# Fitting a nanobody to an RsmF methyltransferase domain

How do you grip a surface that offers small hydrophobic side chains, backbone and scattered charges? That is the problem posed by this site on the RsmF rRNA methyltransferase first C-terminal domain-containing protein from Eubacteriales. All structures and outcomes here are computed, not measured.

Target: PFKPEKPAKPCKEWLEFAGKYFPALADRPLLKAGELLLLPPETPLPPHKLRVMRCGVAAGTVQKNRFVPAHHLFTAFGHTCTNQERLTLDDERTAAWLRGEEIEARTAENGWCCVLVDGFSLGAGKVSGGKVKNHYPKALRNLK

Starting nanobody: EVQLVESGGGLVQAGGSLRLSCVASGINISNASMAWYRQPPGNERDWVATILRRGTIYADSVKGRFTVSRDNAKNTLYLQMNSLEPEDTATYYCWDSDNAIWGQGTLVTVSS

Here is the predicted structure of the unmutated complex.
């Protein structure tokens, strides 16, 4: 269901998460739509580009006193993420990642990470045990 | 080319102080979001603090002991570390989020 976006109150869980993983975003204002926290667009929306259901980038939610990031945070801002697994187009891991598989962690440390191909973000991963677990949802494949 | 070079690490006794420097070249740090991280021996990299245009956010473990500042004229980010404890032993890294660039790190060893 649609919920109006409103200014969000300061959120310690977001500030700690963003300070760690997305320091470029930590002092940006947030909007809230229900329980979802959103980063407003960096530029005004063009007159002919109206996205009725979403205005800005979904940042995530607070669940059990933890910030749970939204996948779109990583696709939109992943180039600024402090924890990155960087692939190239000809890396064998790139095809595996796009199929939704786990890949070997070679540069990212444990925790949340952004997976990039030639500098372009493919979305969120979670690193543990030397592997990047795929948080690439099927909806992003439909979005291209 | 963008580079971050950390310095100021060394051996210090518990209770002591050190100031780390991160000198940037190829970028202007004056409004950049920058951060300090540390990697204790044999452990993952931990977040220490992030300096923003309008303030600084600290990890709970360092609040009240560490202070981040920047000197825009010298294009340098500082980490002032007071009341050091052996648990602060780590390689300290500077991060620039605009370019997704780490420095090479500087080792801090705190002995009891």
């Amino acid at each position: 269901p649609f919920k109006p976006e409103k200014p969000a109150k300061p959120c310690k869980e977001w500030l700690e998460f963003a300070g760690k993983y997305f320091p470029a975003l930590a002092d940006r204002p947030l909007l809230k739509a229900g329980e979802l926290l959103l980063l407003p667009p960096e530029t005004p929306l063009p007159p002919h580009k109206l996205r009725v259901m979403r205005c800005g980038v979904a940042a995530g939610t607070v669940q059990k006193n933890r910030f749970v990031p939204a996948h779109h945070l990583f696709t939109a801002f992943g180039h600024t993420c402090t924890n990155q697994e960087r692939l190239t187009l000809d890396d064998e891991r790139t095809a595996a990642w796009l199929r939704g598989e786990e890949i070997e962690a070679r540069t990212a440390e444990n925790g949340w990470c952004c997976v990039l191909v030639d500098g372009f973000s493919l979305g969120a991963g979670k690193v543990s045990g030397g592997k990047v677990k795929n948080h690439y949802p099927k909806a992003l494949r439909n979005l291209k | 080319e963008v580079q971050l070079v950390e310095s100021g690490g060394g051996l210090v006794q518990a209770g002591g102080s050190l100031r780390l420097s991160c000198v940037a070249s190829g970028i202007n740090i004056s409004n950049a979001s920058m951060a300090w991280y540390r990697q204790p021996p044999g452990n993952e990299r931990d977040w220490v603090a992030t300096i923003l245009r309008r303030g600084t956010i600290y990890a709970d473990s360092v609040k009240g002991r560490f202070t981040v500042s920047r000197d825009n004229a010298k294009n340098t980010l500082y980490l002032q570390m007071n009341s050091l404890e052996p648990e602060d032993t780590a390689t300290y890294y500077c991060w620039d989020s605009d370019n997704a660039i780490w420095g090479q790190g500087t080792l801090v060893t705190v002995s009891s």

Numbering is sequential along each chain, with no antibody scheme. Every swap is in the binder and is made on the running best, initially the starting nanobody.

## T50→S/L52→F/R54→K

In CDR2, T50 hydrogen-bonds to the target's G19 backbone and touches its P23. L52 rests on target A26 and D27, and R54 grazes D27. Will these swaps let the binder engage more strongly?

Prediction: No, much less strongly. No reliable pose emerges. Losing threonine's methyl or enlarging residue 52 may spoil the fit, but neither is tested alone.

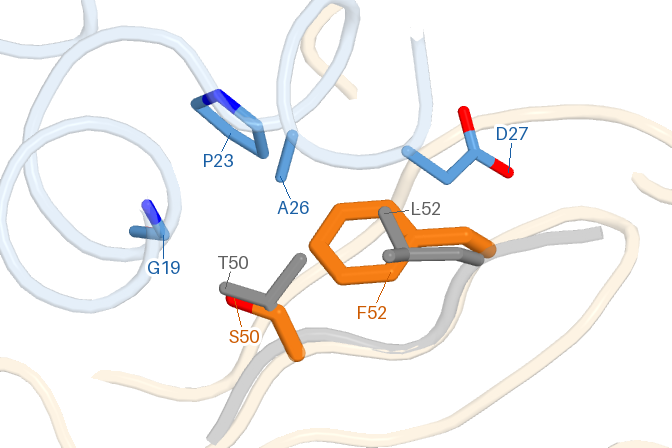
L52→F and T50→S overlaid on the earlier pose near target G19, P23, A26 and D27, with old side chains gray, new ones orange and target residues blue. Here and below, any dashes link polar atoms that lie close in one sampled model; the discussion ignores those that don't recur across predictions.

## I57→V

I57, in CDR2, leans on target L15. What is the expected binding outcome of shortening it to valine?

Prediction: Probably greatly diminished binding, with no dependable placement. The starting interface may rely on that extra carbon's hydrophobic contact.

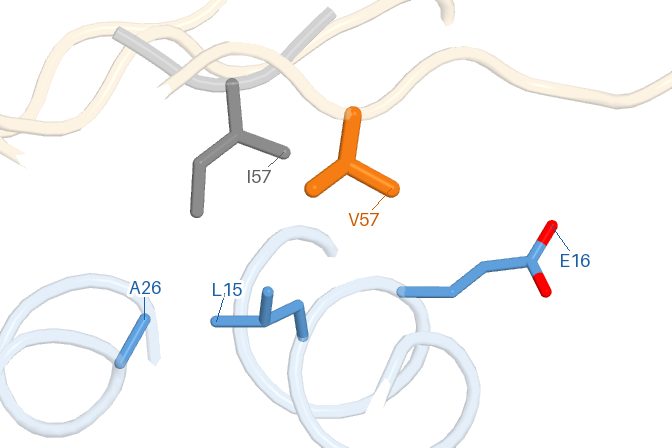
I57→V beside target L15, E16 and A26.

## R54→S/S97→A/A100→Q

R54 grazes target D27. In CDR3, S97 touches target A24, and A100 brushes target H79 and Q84. Would these swaps make the binder better?

Prediction: Probably, yes, and all three carry forward. S54 hydrogen-bonds to target D27 through backbone and side chain, A97 contacts target P23 and A24, and Q100 bonds to the target's H79 backbone. New hydrogen bonds and a nonpolar match may share the credit.

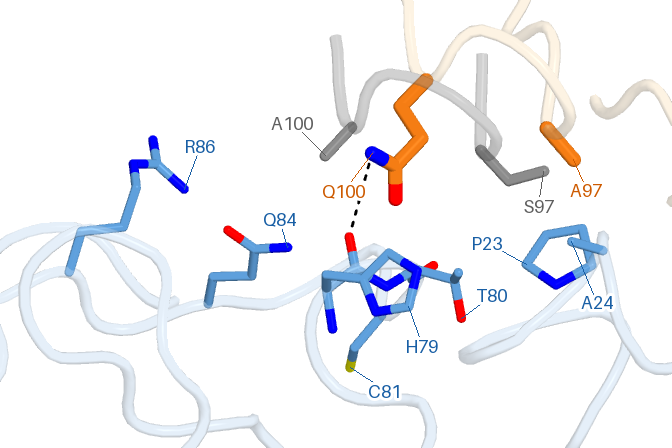
S97→A and A100→Q near target P23, A24, H79 and Q84.

## L52→I/R53→Y/A97→S

L52 lies against target A26 and D27, the backbone of neighboring R53 bonds to D27, and A97 covers target P23 and A24. If built, would this variant beat the running best?

Prediction: Probably not; it would fall far short, lacking a credible pose. Isoleucine's branching or tyrosine's ring could disturb CDR2, while serine returns a hydroxyl to a nonpolar spot.

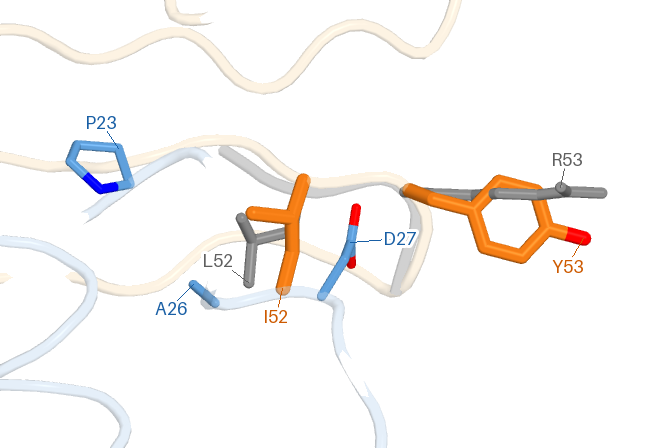
L52→I and R53→Y near target P23, A26 and D27.

## T50→V/R53→I/A97→S

T50 bonds to the target's G19 backbone, R53's backbone holds target D27, and A97 meets target P23 and A24. Do these swaps sacrifice binding strength?

Prediction: Yes, a great deal, and the placement becomes uncertain. Valine mimics threonine's shape but lacks its hydrogen-bonding hydroxyl. That may matter, though both companion swaps remain suspects.

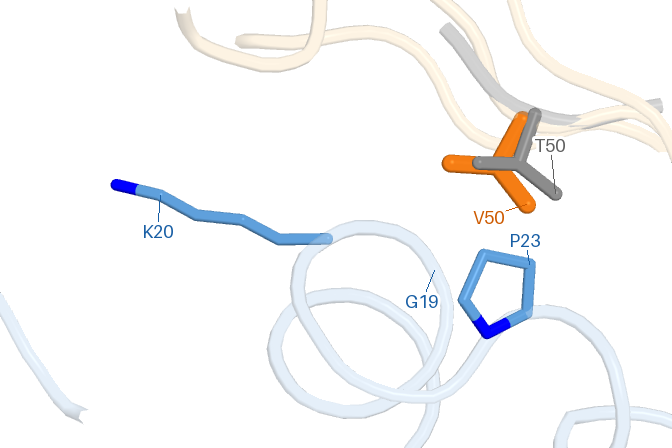
T50→V overlaid on the earlier pose near target G19, K20 and P23.

## S33→P

S33, in CDR1, hydrogen-bonds to the target's P23 backbone. Will proline let the binder engage more strongly?

Prediction: Yes, more strongly, so P33 stays. It rests on target A24, giving up serine's bond, and binder E44 loses a bond to target N110. The contacts hardly explain the gain; perhaps proline stiffens the loop in a useful shape.

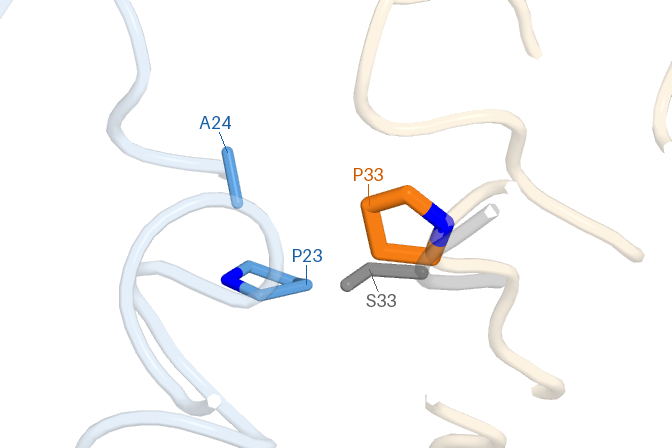
S33→P beside target P23 and A24.

## T50→S/L52→K/Q100→Y

T50 and Q100 bond to the target backbone at G19 and H79, respectively, while L52 contacts target A26 and D27. What binding outcome should we expect from these swaps?

Prediction: Probably sharply diminished binding, without a convincing pose. Lysine could in principle pair with target D27, but lost packing at 50 or 52, or a rigid ring at 100, may cost more.

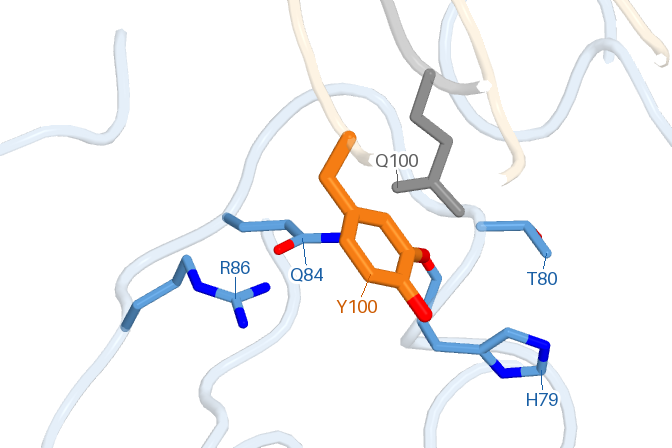
Q100→Y near target H79, T80, Q84 and R86.

## N28→T

N28, in CDR1, has no lasting contact with the target. Would threonine make the binder better?

Prediction: Probably not; it looks unchanged, and N28 remains. Threonine makes no lasting contact either, which likely explains the indifference.

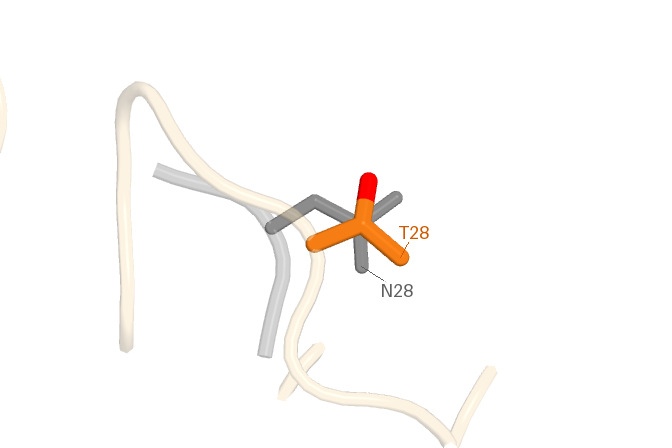
N28→T, with no target residue close enough to draw.

## T50→N/S54→T/Y58→L

T50 bonds to the target's G19 backbone and S54 to target D27, while Y58, also in CDR2, has no regular partner. Would this variant outdo the running best?

Prediction: Probably not; it would trail badly, with no trustworthy pose. Asparagine and threonine can still hydrogen-bond, but their added bulk may upset the geometry. Leucine could also alter the loop's support.

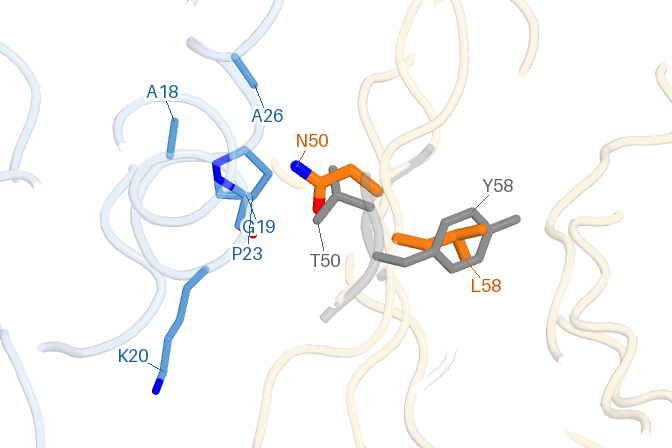
T50→N and Y58→L near target G19, K20 and P23.

## I57→V in the current background

I57 now touches target L15 and E16. Does valine sacrifice binding strength here?

Prediction: No, strength is about preserved, and I57 stays. V57 contacts target L15, E16 and G19. Binder W95 gains target P23, while binder P33, Y37 and E44 lose contacts. The swaps adopted since the earlier test may let the interface absorb a shorter side chain.

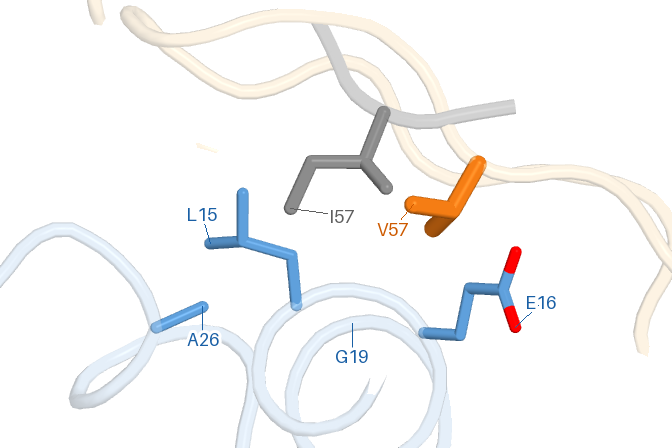
I57→V beside target L15, E16, G19 and A26.

## L52→Y/W95→F/Q100→R

L52 sits on target A26 and D27. In CDR3, W95 touches target T82, and Q100 bonds to the target's H79 backbone. Will these swaps strengthen engagement?

Prediction: Yes, and all three carry forward. Y52 keeps leucine's contacts and bonds to the target's P23 backbone. F95 spans target P23 and T82. R100 lies along target T80 and Q84, bonding to Q84 and the C81 backbone despite the like charge of nearby target R86. Binder E44 also gains a salt bridge to target K20. Better packing and added hydrogen bonds plausibly help, but no swap earns sole credit.

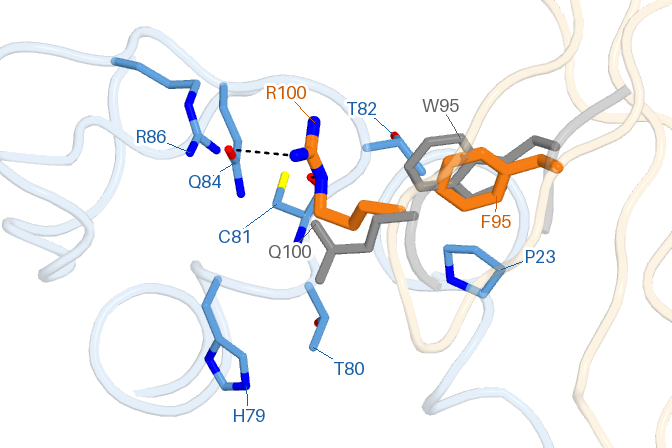
Q100→R and W95→F near target P23, T80, C81, T82, Q84 and R86.

## F95→W/N99→T/R100→D

F95 covers target P23 and T82, its CDR3 neighbor N99 has no stable contact, and R100 bonds to target C81 and Q84. What is the expected outcome of these swaps?

Prediction: Probably much weaker binding, with no settled pose. Tryptophan served in earlier designs, so suspicion falls more on removing arginine's bonds.

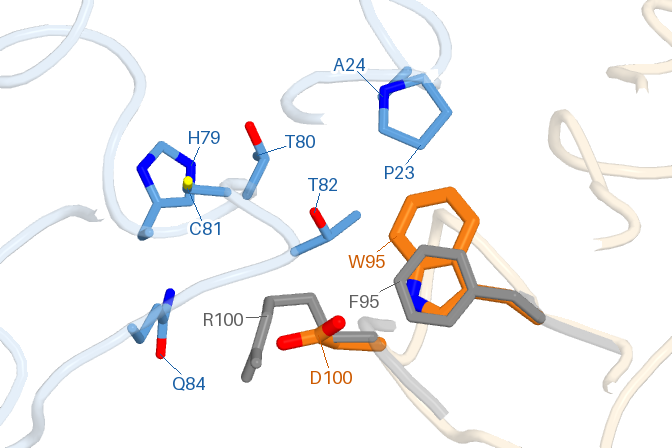
R100→D and F95→W overlaid on the earlier pose near target P23, C81, T82 and Q84.

## Y52→L/I57→V/R100→D

Y52 bonds to the target's P23 backbone, I57 contacts target L15, A26 and D27, and R100 holds target C81 and Q84. Would these swaps improve the binder?

Prediction: Probably not; it looks far worse. The binder docks differently, with L52 on target V117, V57 on target L89, A95 and L98, and D100 on target P137. Trimming three contact residues together may leave too little to hold the original site.

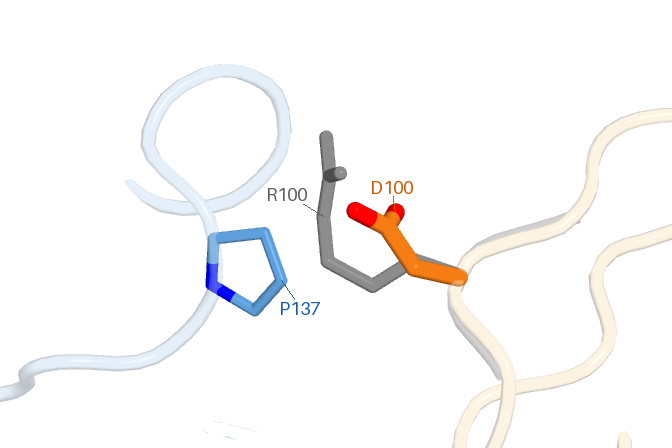
R100→D near target P137, with the two designs overlaid.

## R100→D

R100 runs along target T80 and Q84, bonding to C81 and Q84 near positively charged R86. Would aspartate alone beat the running best?

Prediction: Probably not; it would fall far short, with no reliable docking. A negative charge might seem to suit target R86, but aspartate is short and cannot donate arginine's hydrogen bonds. This swap could by itself account for the two preceding losses.

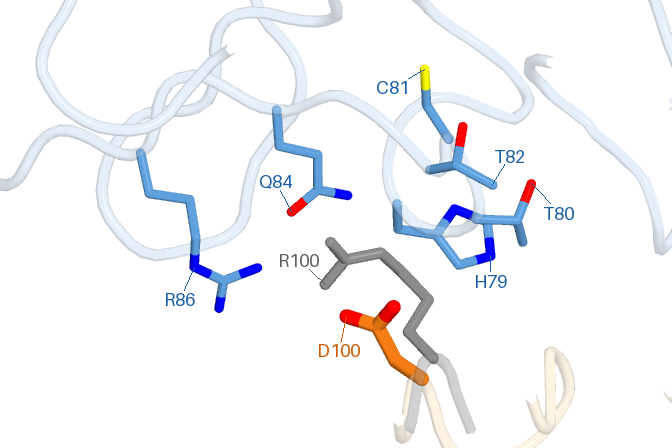
R100→D overlaid on the earlier pose near target T80, C81, Q84 and R86.

## F95→N

F95 presses against target P23 and T82. Does asparagine sacrifice binding strength?

Prediction: Yes, severely, leaving no clear pose. A small polar amide probably cannot cover the surface that phenylalanine or tryptophan does.

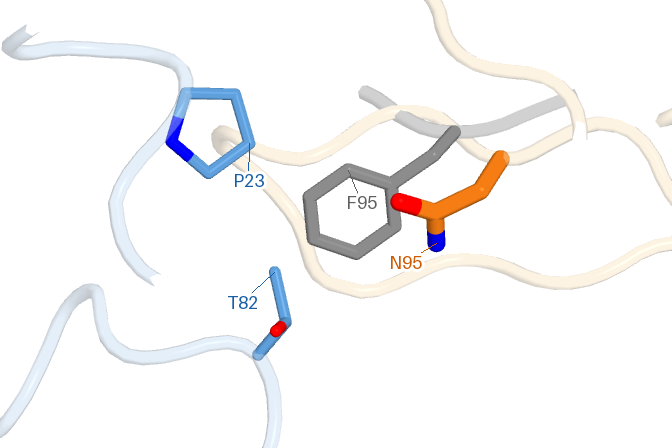
F95→N beside target P23 and T82.

## What this target wants

The overall best combines S33→P/L52→Y/R54→S/W95→F/S97→A/A100→R. It is predicted to bind far better than the start, with a confidently modelled interface.

Final nanobody: EVQLVESGGGLVQAGGSLRLSCVASGINISNAPMAWYRQPPGNERDWVATIYRSGTIYADSVKGRFTVSRDNAKNTLYLQMNSLEPEDTATYYCFDADNRIWGQGTLVTVSS

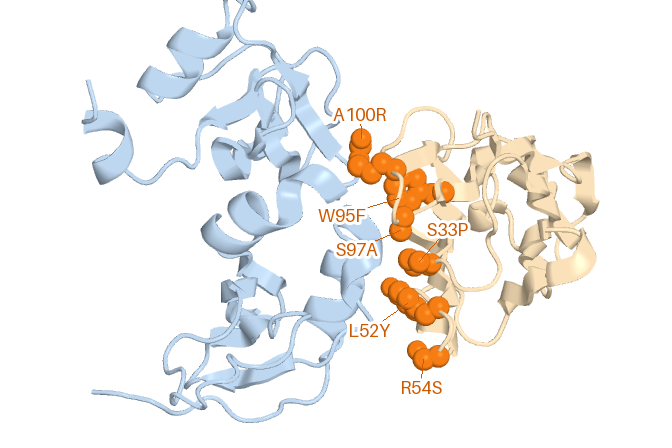
The final complex, with the target pale blue, the binder pale orange and side chains changed from the start as orange spheres.

The predictions favor an aromatic ring at binder position 95 over target P23 and T82, and a long hydrogen-bond donor at 100 reaching target C81 and Q84. Proline at 33 helps, for uncertain reasons. Tyrosine at 52, alanine at 97 and serine at 54 are favored only as parts of combined swaps. Isoleucine at 57 is the safer cover for target L15, since valine's effect depends on background.

The binder's framework contributes too. Y37 and W47 meet target G19 and K20, W102 touches target T82, and E44 and R45 form salt bridges with target K20 and E109, respectively.

The predictions argue against aspartate at 100 and asparagine at 95. They also counsel care at T50 and R53, where every replacement fared badly, though always alongside other swaps.